A tryptophan, one of an adjacent pair on a helix, was the most distinctive residue of the site studied on a pentatricopeptide repeat-containing protein from Halothermothrix orenii. The sequence used may represent a single domain. All structures and binding changes were computed by prediction, and none was measured.

Target sequence: MYYLLACSYFKLNELEKAEEMFLKVTNLSAYKSKFTLDSFWWLINIYAKTSDKEKKIKYFFKGLKVDPAFYIKYKWPEGAFNKKEEILIYNYFKNIYSEKDYLNVTLYNSLIYLCYRLNKEKEVKDYIEEMKTKYKEELDSYYWEIIFNLWKKRFNKARNIYKEALKKDKNFFKKYTWEEVDDNLLRILKEY

Starting 63-residue minibinder: MRIRFLADMSEEEFRSALREVRRVLEERGDLSPERIDAVIRDLRDFYDYYKENGYANPDVVID

Here is the predicted structure of the unmutated complex.
Amino acid sequence: MYYLLACSYFKLNELEKAEEMFLKVTNLSAYKSKFTLDSFWWLINIYAKTSDKEKKIKYFFKGLKVDPAFYIKYKWPEGAFNKKEEILIYNYFKNIYSEKDYLNVTLYNSLIYLCYRLNKEKEVKDYIEEMKTKYKEELDSYYWEIIFNLWKKRFNKARNIYKEALKKDKNFFKKYTWEEVDDNLLRILKEY
Amino acid sequence: MRIRFLADMSEEEFRSALREVRRVLEERGDLSPERIDAVIRDLRDFYDYYKENGYANPDVVID
Repeated sequence: MYYLLACSYFKLNELEKAEEMFLKVTNLSAYKSKFTLDSFWWLINIYAKTSDKEKKIKYFFKGLKVDPAFYIKYKWPEGAFNKKEEILIYNYFKNIYSEKDYLNVTLYNSLIYLCYRLNKEKEVKDYIEEMKTKYKEELDSYYWEIIFNLWKKRFNKARNIYKEALKKDKNFFKKYTWEEVDDNLLRILKEY
Repeated sequence: MRIRFLADMSEEEFRSALREVRRVLEERGDLSPERIDAVIRDLRDFYDYYKENGYANPDVVID
């Protein structure tokens, strides 16, 4: 109830009412509220629109505390995080990576995506190779290898990796988002 | 990025919640029916995108 009403206030551009209602959703102490992460996402969008950088970052990390996949689970509007903020987020994940006790597929996905956005080519390649070695049964490394090779304009190599991923799981394409890849490159990828 | 199953709001839950949102917006008295209809339509588009794709898309609703 409060969640959709908050969304309606946002659409009416009544951002202070929307903020108040989203905060009520997150403060109902229902740690199992299915709208807590969604409400954090909306609050971050409000604070991006109102340029409240401190609250934006506060609720972003609250979201990560609830779900480590928060960053890669949502699509963020253009300009939601500037480069300084993306570096801050990267350093957060990098610190977890350095502790070595909490390595998982979600962490690698977050690191690779941020490195890709920050043009850290060597790190992208190194993290993909580590993920491939440690999580051989997961297709996530195939996804990132395809993205990396498309980025480097190695189209035949990307297509061969795509075909190998399909051999392991015929639903591979449907399990990932391809919004980072333009339609022409998607056509090249699927050719044959 | 992997597509994740989202939510937890069933279609029946969503329709019920939208009826309540419409009621609350109508009771304000300062919104035209056309404006209320537009808000309701935007919420449907957001839900449909989220349900289909497994993540929130600001481009569907926020603009």

The binder met the target through two helices and several loops. Each round mutated the best binder so far, termed the parent sequence.

## Round 1: Arg35

The R35Y variant was predicted to bind the target worse. In the binder's second helix, Arg35 had rested against target Leu12, whereas tyrosine found no lasting partner. Binder Asp8 also lost contact with target Lys34. Arginine's flexible chain probably reached the leucine more easily than a rigid ring could.

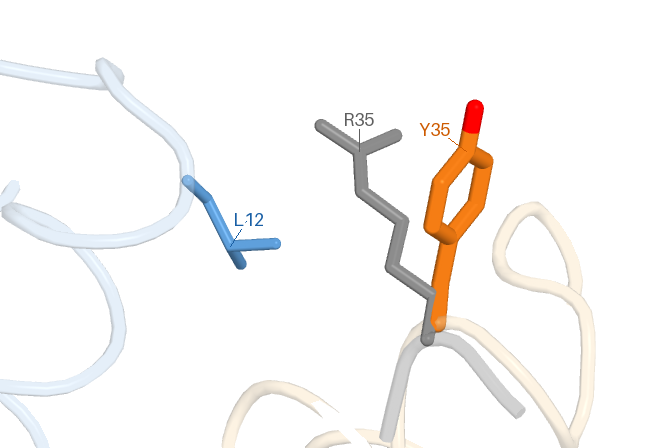
R35Y beside target Leu12, with the old side chain in gray, the new one in orange and target residues in blue. Each close-up shows one of several predicted models, with close polar atoms joined by dashes; the discussion ignores those that don't recur across predictions.

## Round 2: Arg28

Introduced into this binder, R28F was a large setback for predicted binding. Arg28, in the first helix, had formed a salt bridge with target Glu14, despite the like charge of target Lys17 nearby. With phenylalanine, the binder could not be placed reliably. A nonpolar ring was probably a poor match for this charged patch.

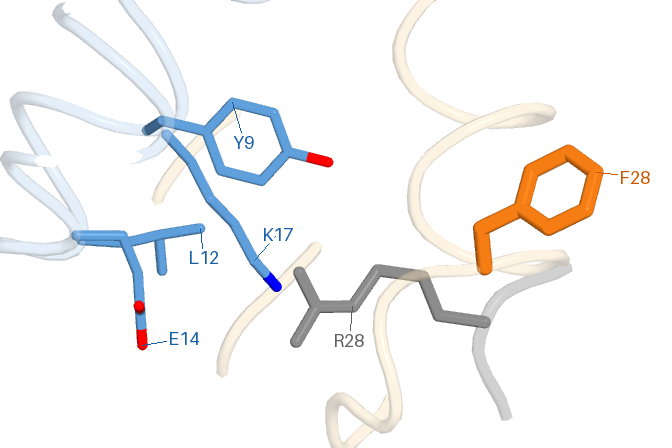
R28F with target Tyr9, Leu12, Glu14 and Lys17.

## Round 3: Ile3

In the I3F variant, the binder's modelled hold on the target was weaker. Neither isoleucine nor phenylalanine at this N-terminal loop position touched the target consistently, so the contacts did not explain the decline.

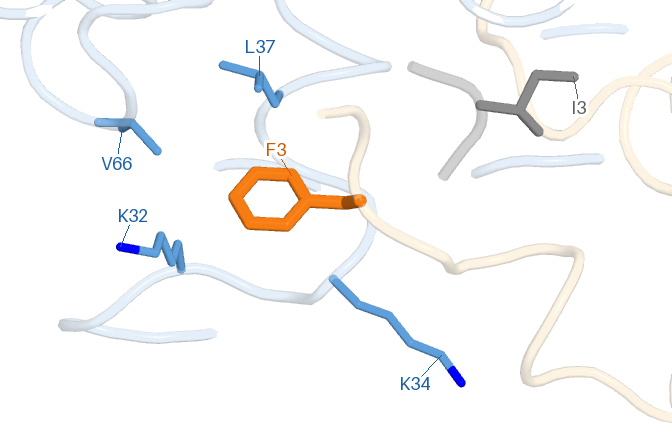
I3F with target Lys32, Lys34, Leu37 and Val66, the old binder overlaid on the new pose.

## Round 4: Arg2 and Ala17

For R2N/A17L, predicted affinity was lower than for the parent sequence. Loop residue Arg2 had grazed target Lys175 and Tyr176, while asparagine had no stable contact. In the first helix, Leu17 kept alanine's contact with target Leu4 and also reached Met1. The added nonpolar contact did not yield a net gain, and the effects of the two mutations could not be separated.

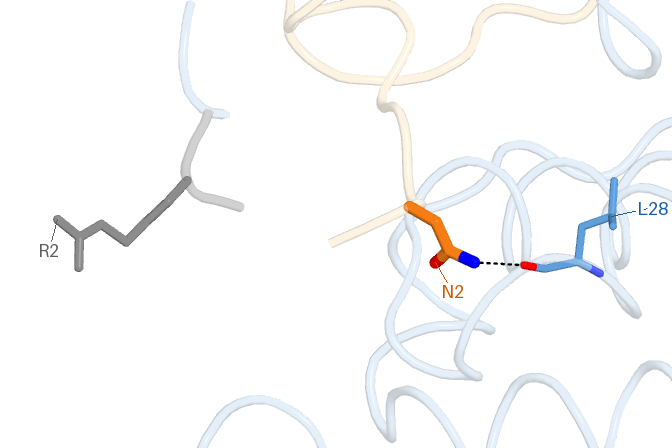
R2N with target Leu28, the old binder overlaid on the new pose.

## Round 5: Ala56

A56P was a winner for predicted binding. In the loop after the second helix, Ala56 had lain against target Trp41, and proline contacted both Trp41 and Tyr74. Binder Tyr50 also gained packing against target Asp38, and binder Ile62 against target Pro77. Proline stacks well with aromatic rings and restricts the backbone, so it may have steadied the loop in a favorable shape. A56P entered the parent sequence.

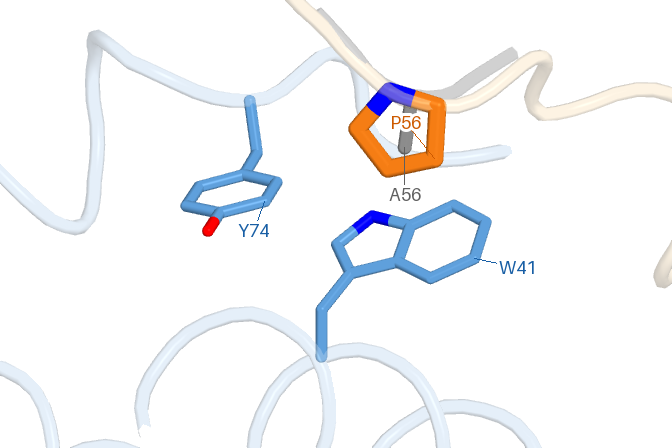
A56P with target Trp41 and Tyr74.

## Round 6: Pro56

The P56V variant was expected to bind less well. Valine retained the contacts with target Trp41 and Tyr74, but binder Tyr50 lost its packing against target Asp38. New polar interactions from binder Asp8 and Glu13 to target Lys34 did not compensate. Since valine reached the same aromatics, proline's advantage probably lay in its ring shape or rigidity, and it was retained.

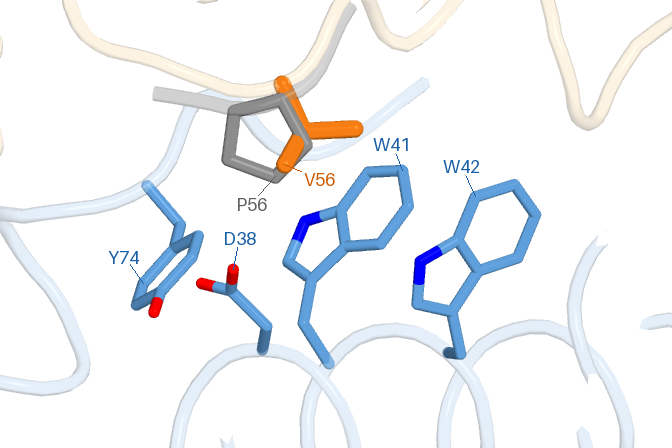
P56V with target Asp38, Trp41, Trp42 and Tyr74.

## Round 7: Arg28

R28Y was a setback for computed binding. Tyrosine lay against target Lys17 and hydrogen-bonded to it, but arginine's salt bridge to target Glu14 was gone. The hydroxyl may explain why tyrosine fared less badly than phenylalanine. Both results suggested that pairing with Glu14 was worth the repulsion from Lys17.

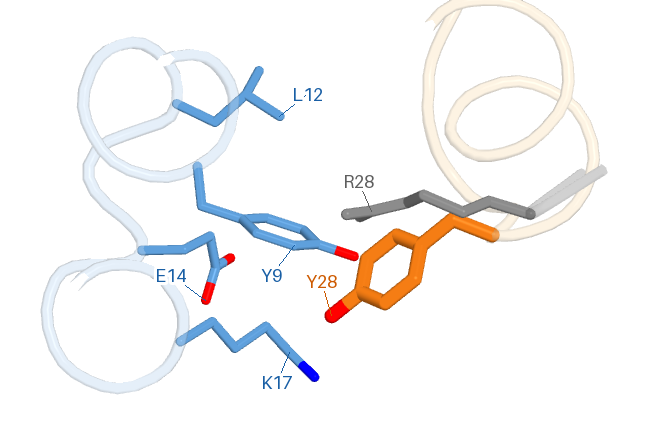
R28Y with target Tyr9, Leu12, Glu14 and Lys17.

## Round 8: Tyr49

With Y49S, the binder's predicted hold was essentially unchanged. Tyr49, in the second helix, had hydrogen-bonded to target Glu179, whereas the shorter serine made no persistent contact. Binder Arg2 meanwhile settled against target Thr177. The hydrogen bond appeared dispensable or was offset, and the parent sequence kept tyrosine.

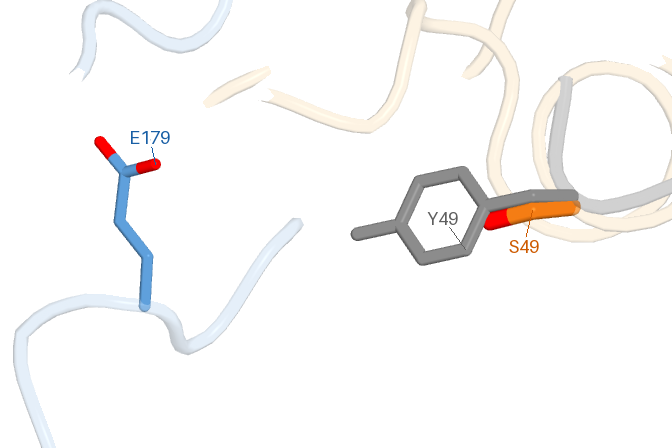
Y49S with target Glu179.

## Round 9: Phe14 and Ala17

Modelled affinity was lower for F14Y/A17Y. In the first helix, Tyr14 contacted target Leu4 as phenylalanine had. Ala17 had only brushed Leu4, while Tyr17 lay against both it and target Met1. Binder Val61, however, lost contact with target Trp42. As in round 4, a larger residue at position 17 accompanied a decline, hinting at limited room, although it was never tested alone.

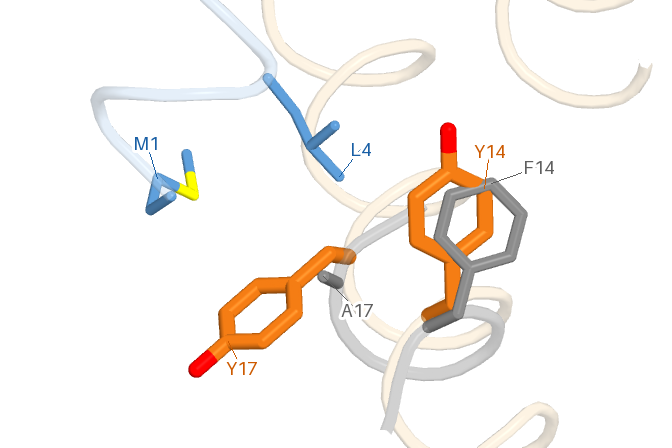
F14Y/A17Y with target Met1 and Leu4.

## Round 10: Asp42

D42E came out a loser for predicted binding. Like aspartate, glutamate at this second-helix position lay against target Lys11 and formed a salt bridge with it, but binder Ile62 lost contact with target Pro77. The local contacts gave no clear explanation, though the longer side chain may have altered how the binder sat.

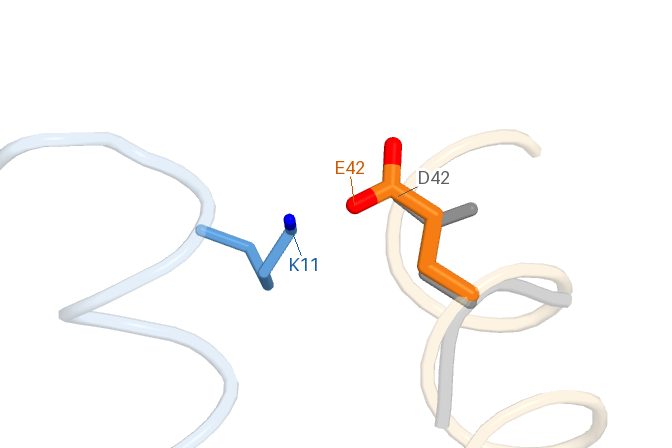
D42E with target Lys11.

## Round 11: Arg2

The R2F variant was predicted to bind about as well as the parent sequence. Arginine's glancing contacts with target Lys175, Tyr176 and Thr177 gave way to an equally marginal one with target Ser33, and binder Val21 lost contact with target Leu5. This loop position seemed to contribute little, and the mutation was not kept.

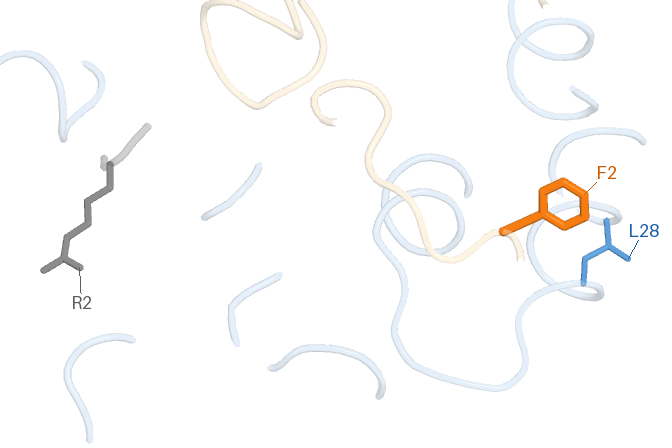
R2F with target Leu28, the old binder overlaid on the new pose.

## Round 12: Gly54

G54F was a major setback for modelled binding. Neither residue at this loop position engaged the target consistently, yet the pose shifted. Binder Val21, Tyr50 and Tyr55 lost their packing against target Leu5, Asp38 and Lys75, respectively. Glycine permits backbone angles that other residues resist, and the turn after the second helix may have depended on that freedom.

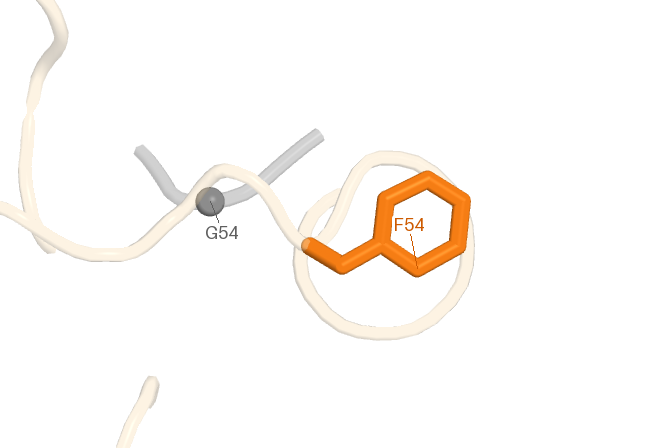
G54F, the old binder overlaid on the new pose, with no target residue close enough to be drawn.

## Round 13: Val39

In the V39S variant, the expected hold on the target was weaker. Val39, in the second helix, had nestled against target Ser8 and Leu12, while serine only skimmed Leu12. Binder Leu31, Asp42 and Leu43 also lost packing against target Leu12, Lys11 and Cys7, respectively. Gains elsewhere, including a salt bridge from binder Arg2 to target Glu179, fell short. Valine's nonpolar bulk probably seated this whole stretch against the target helix.

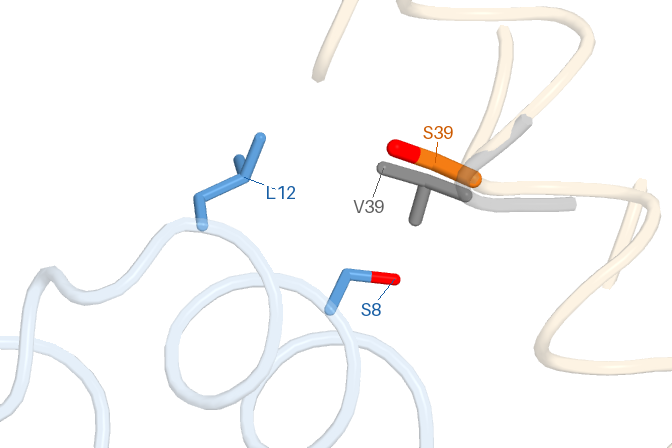
V39S with target Ser8 and Leu12.

## Round 14: Ile3 and Phe5

For I3P/F5S, predicted affinity was higher. In the N-terminal loop, Ile3 had grazed target Lys175 and Tyr176, and Phe5 had leaned on target Lys73. Pro3 instead lay against target Lys34, while Ser5 lightly touched target Phe35 and Asp38. Binder Arg4 gained a backbone-to-backbone hydrogen bond with Phe35, and the backbone of binder Leu6 bonded to Asp38.

A stiffer residue and a smaller one apparently let the loop lie along a different part of the target. Neither could be credited alone, and both joined the parent sequence.

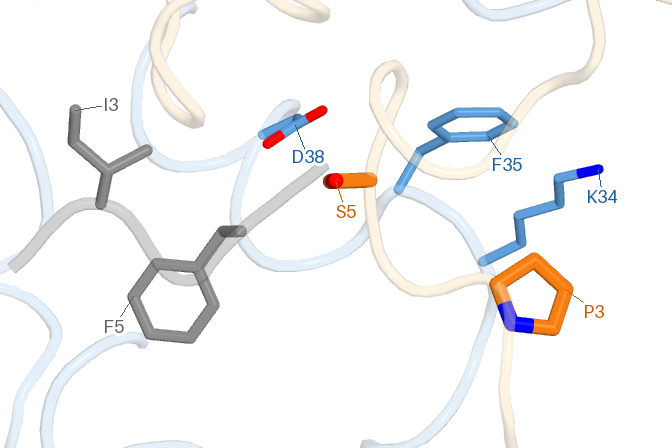
I3P/F5S with target Lys34, Phe35 and Asp38, the old binder overlaid on the new pose.

## Round 15: Glu13 and Ile62

E13D/I62M was neutral for predicted binding. In the first helix, the shorter Asp13 lost glutamate's faint contact with target Lys34, while loop residue Met62 preserved isoleucine's contact with target Pro77. Binder Ser5 and Tyr50 picked up Lys34, and binder Phe46 reached target Tyr3. The backbone hydrogen bonds from round 14 disappeared, as did binder Met9's contact with target Phe35. Gains and losses seemingly balanced, and the pair was not adopted.

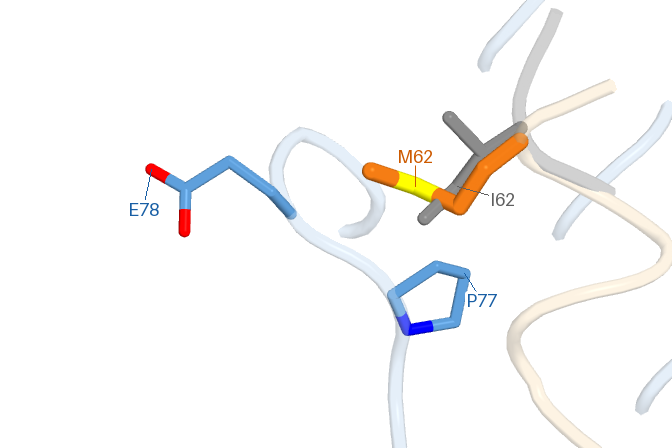
I62M with target Pro77 and Glu78.

## Round 16: Phe46 and Val60

The F46L/V60I variant was computed to bind about equally well. Both positions kept their contact with target Trp42. Leu46, in the second helix, added target Cys7, and loop residue Ile60 added packing and a backbone hydrogen bond to target Lys11. Other contacts formed at target Lys34 and Leu12, but binder Leu6 lost its bond to target Asp38 and binder Met9 left target Phe35. The conservative nonpolar swaps were tolerated together but not carried forward.

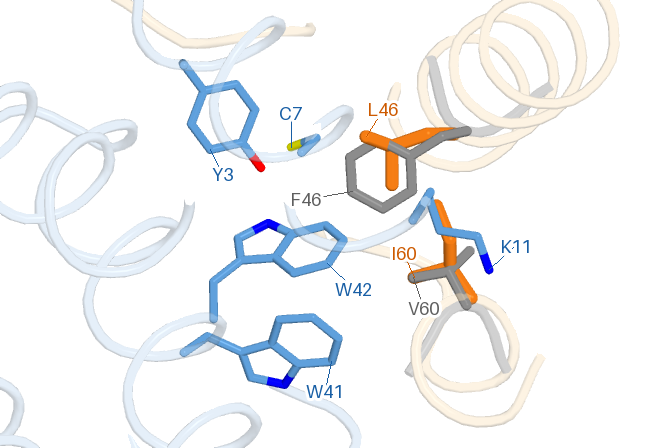
F46L/V60I with target Tyr3, Cys7, Lys11, Trp41 and Trp42.

## What the predictions favored

The best design was I3P/F5S/A56P, which had a confidently modelled interface and was predicted to bind far better than the starting binder.

Final sequence: MRPRSLADMSEEEFRSALREVRRVLEERGDLSPERIDAVIRDLRDFYDYYKENGYPNPDVVID

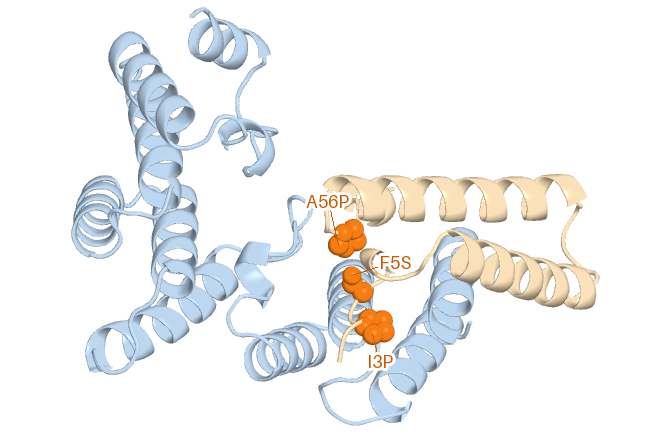
The final complex, with the target in pale blue, the binder in pale orange and the side chains that differ from the start as orange spheres.

Along the target's first helix, the predictions favored nonpolar packing edged by salt bridges. Binder Val39 sat against target Ser8, Lys11 and Leu12, and binder Phe14 and Val21 covered target Leu4. Arginine suited position 28 opposite target Glu14 and position 35 beside target Leu12, while aspartate suited position 42 opposite target Lys11.

Target Trp41 and Trp42 were met by nonpolar side chains at binder positions 46, 56, 60 and 61, with proline preferred at 56 and Gly54 preserved just before it. At the N-terminus, Pro3 and Ser5 together favored backbone hydrogen bonds to target Phe35 and Asp38.

The predictions argued against aromatic rings at binder positions 3, 28, 35 and 54, serine at 39, glutamate at 42 and, less certainly, extra bulk at 17. Additional contacts alone did not reliably improve predicted binding, and both gains came from loop changes that introduced a proline.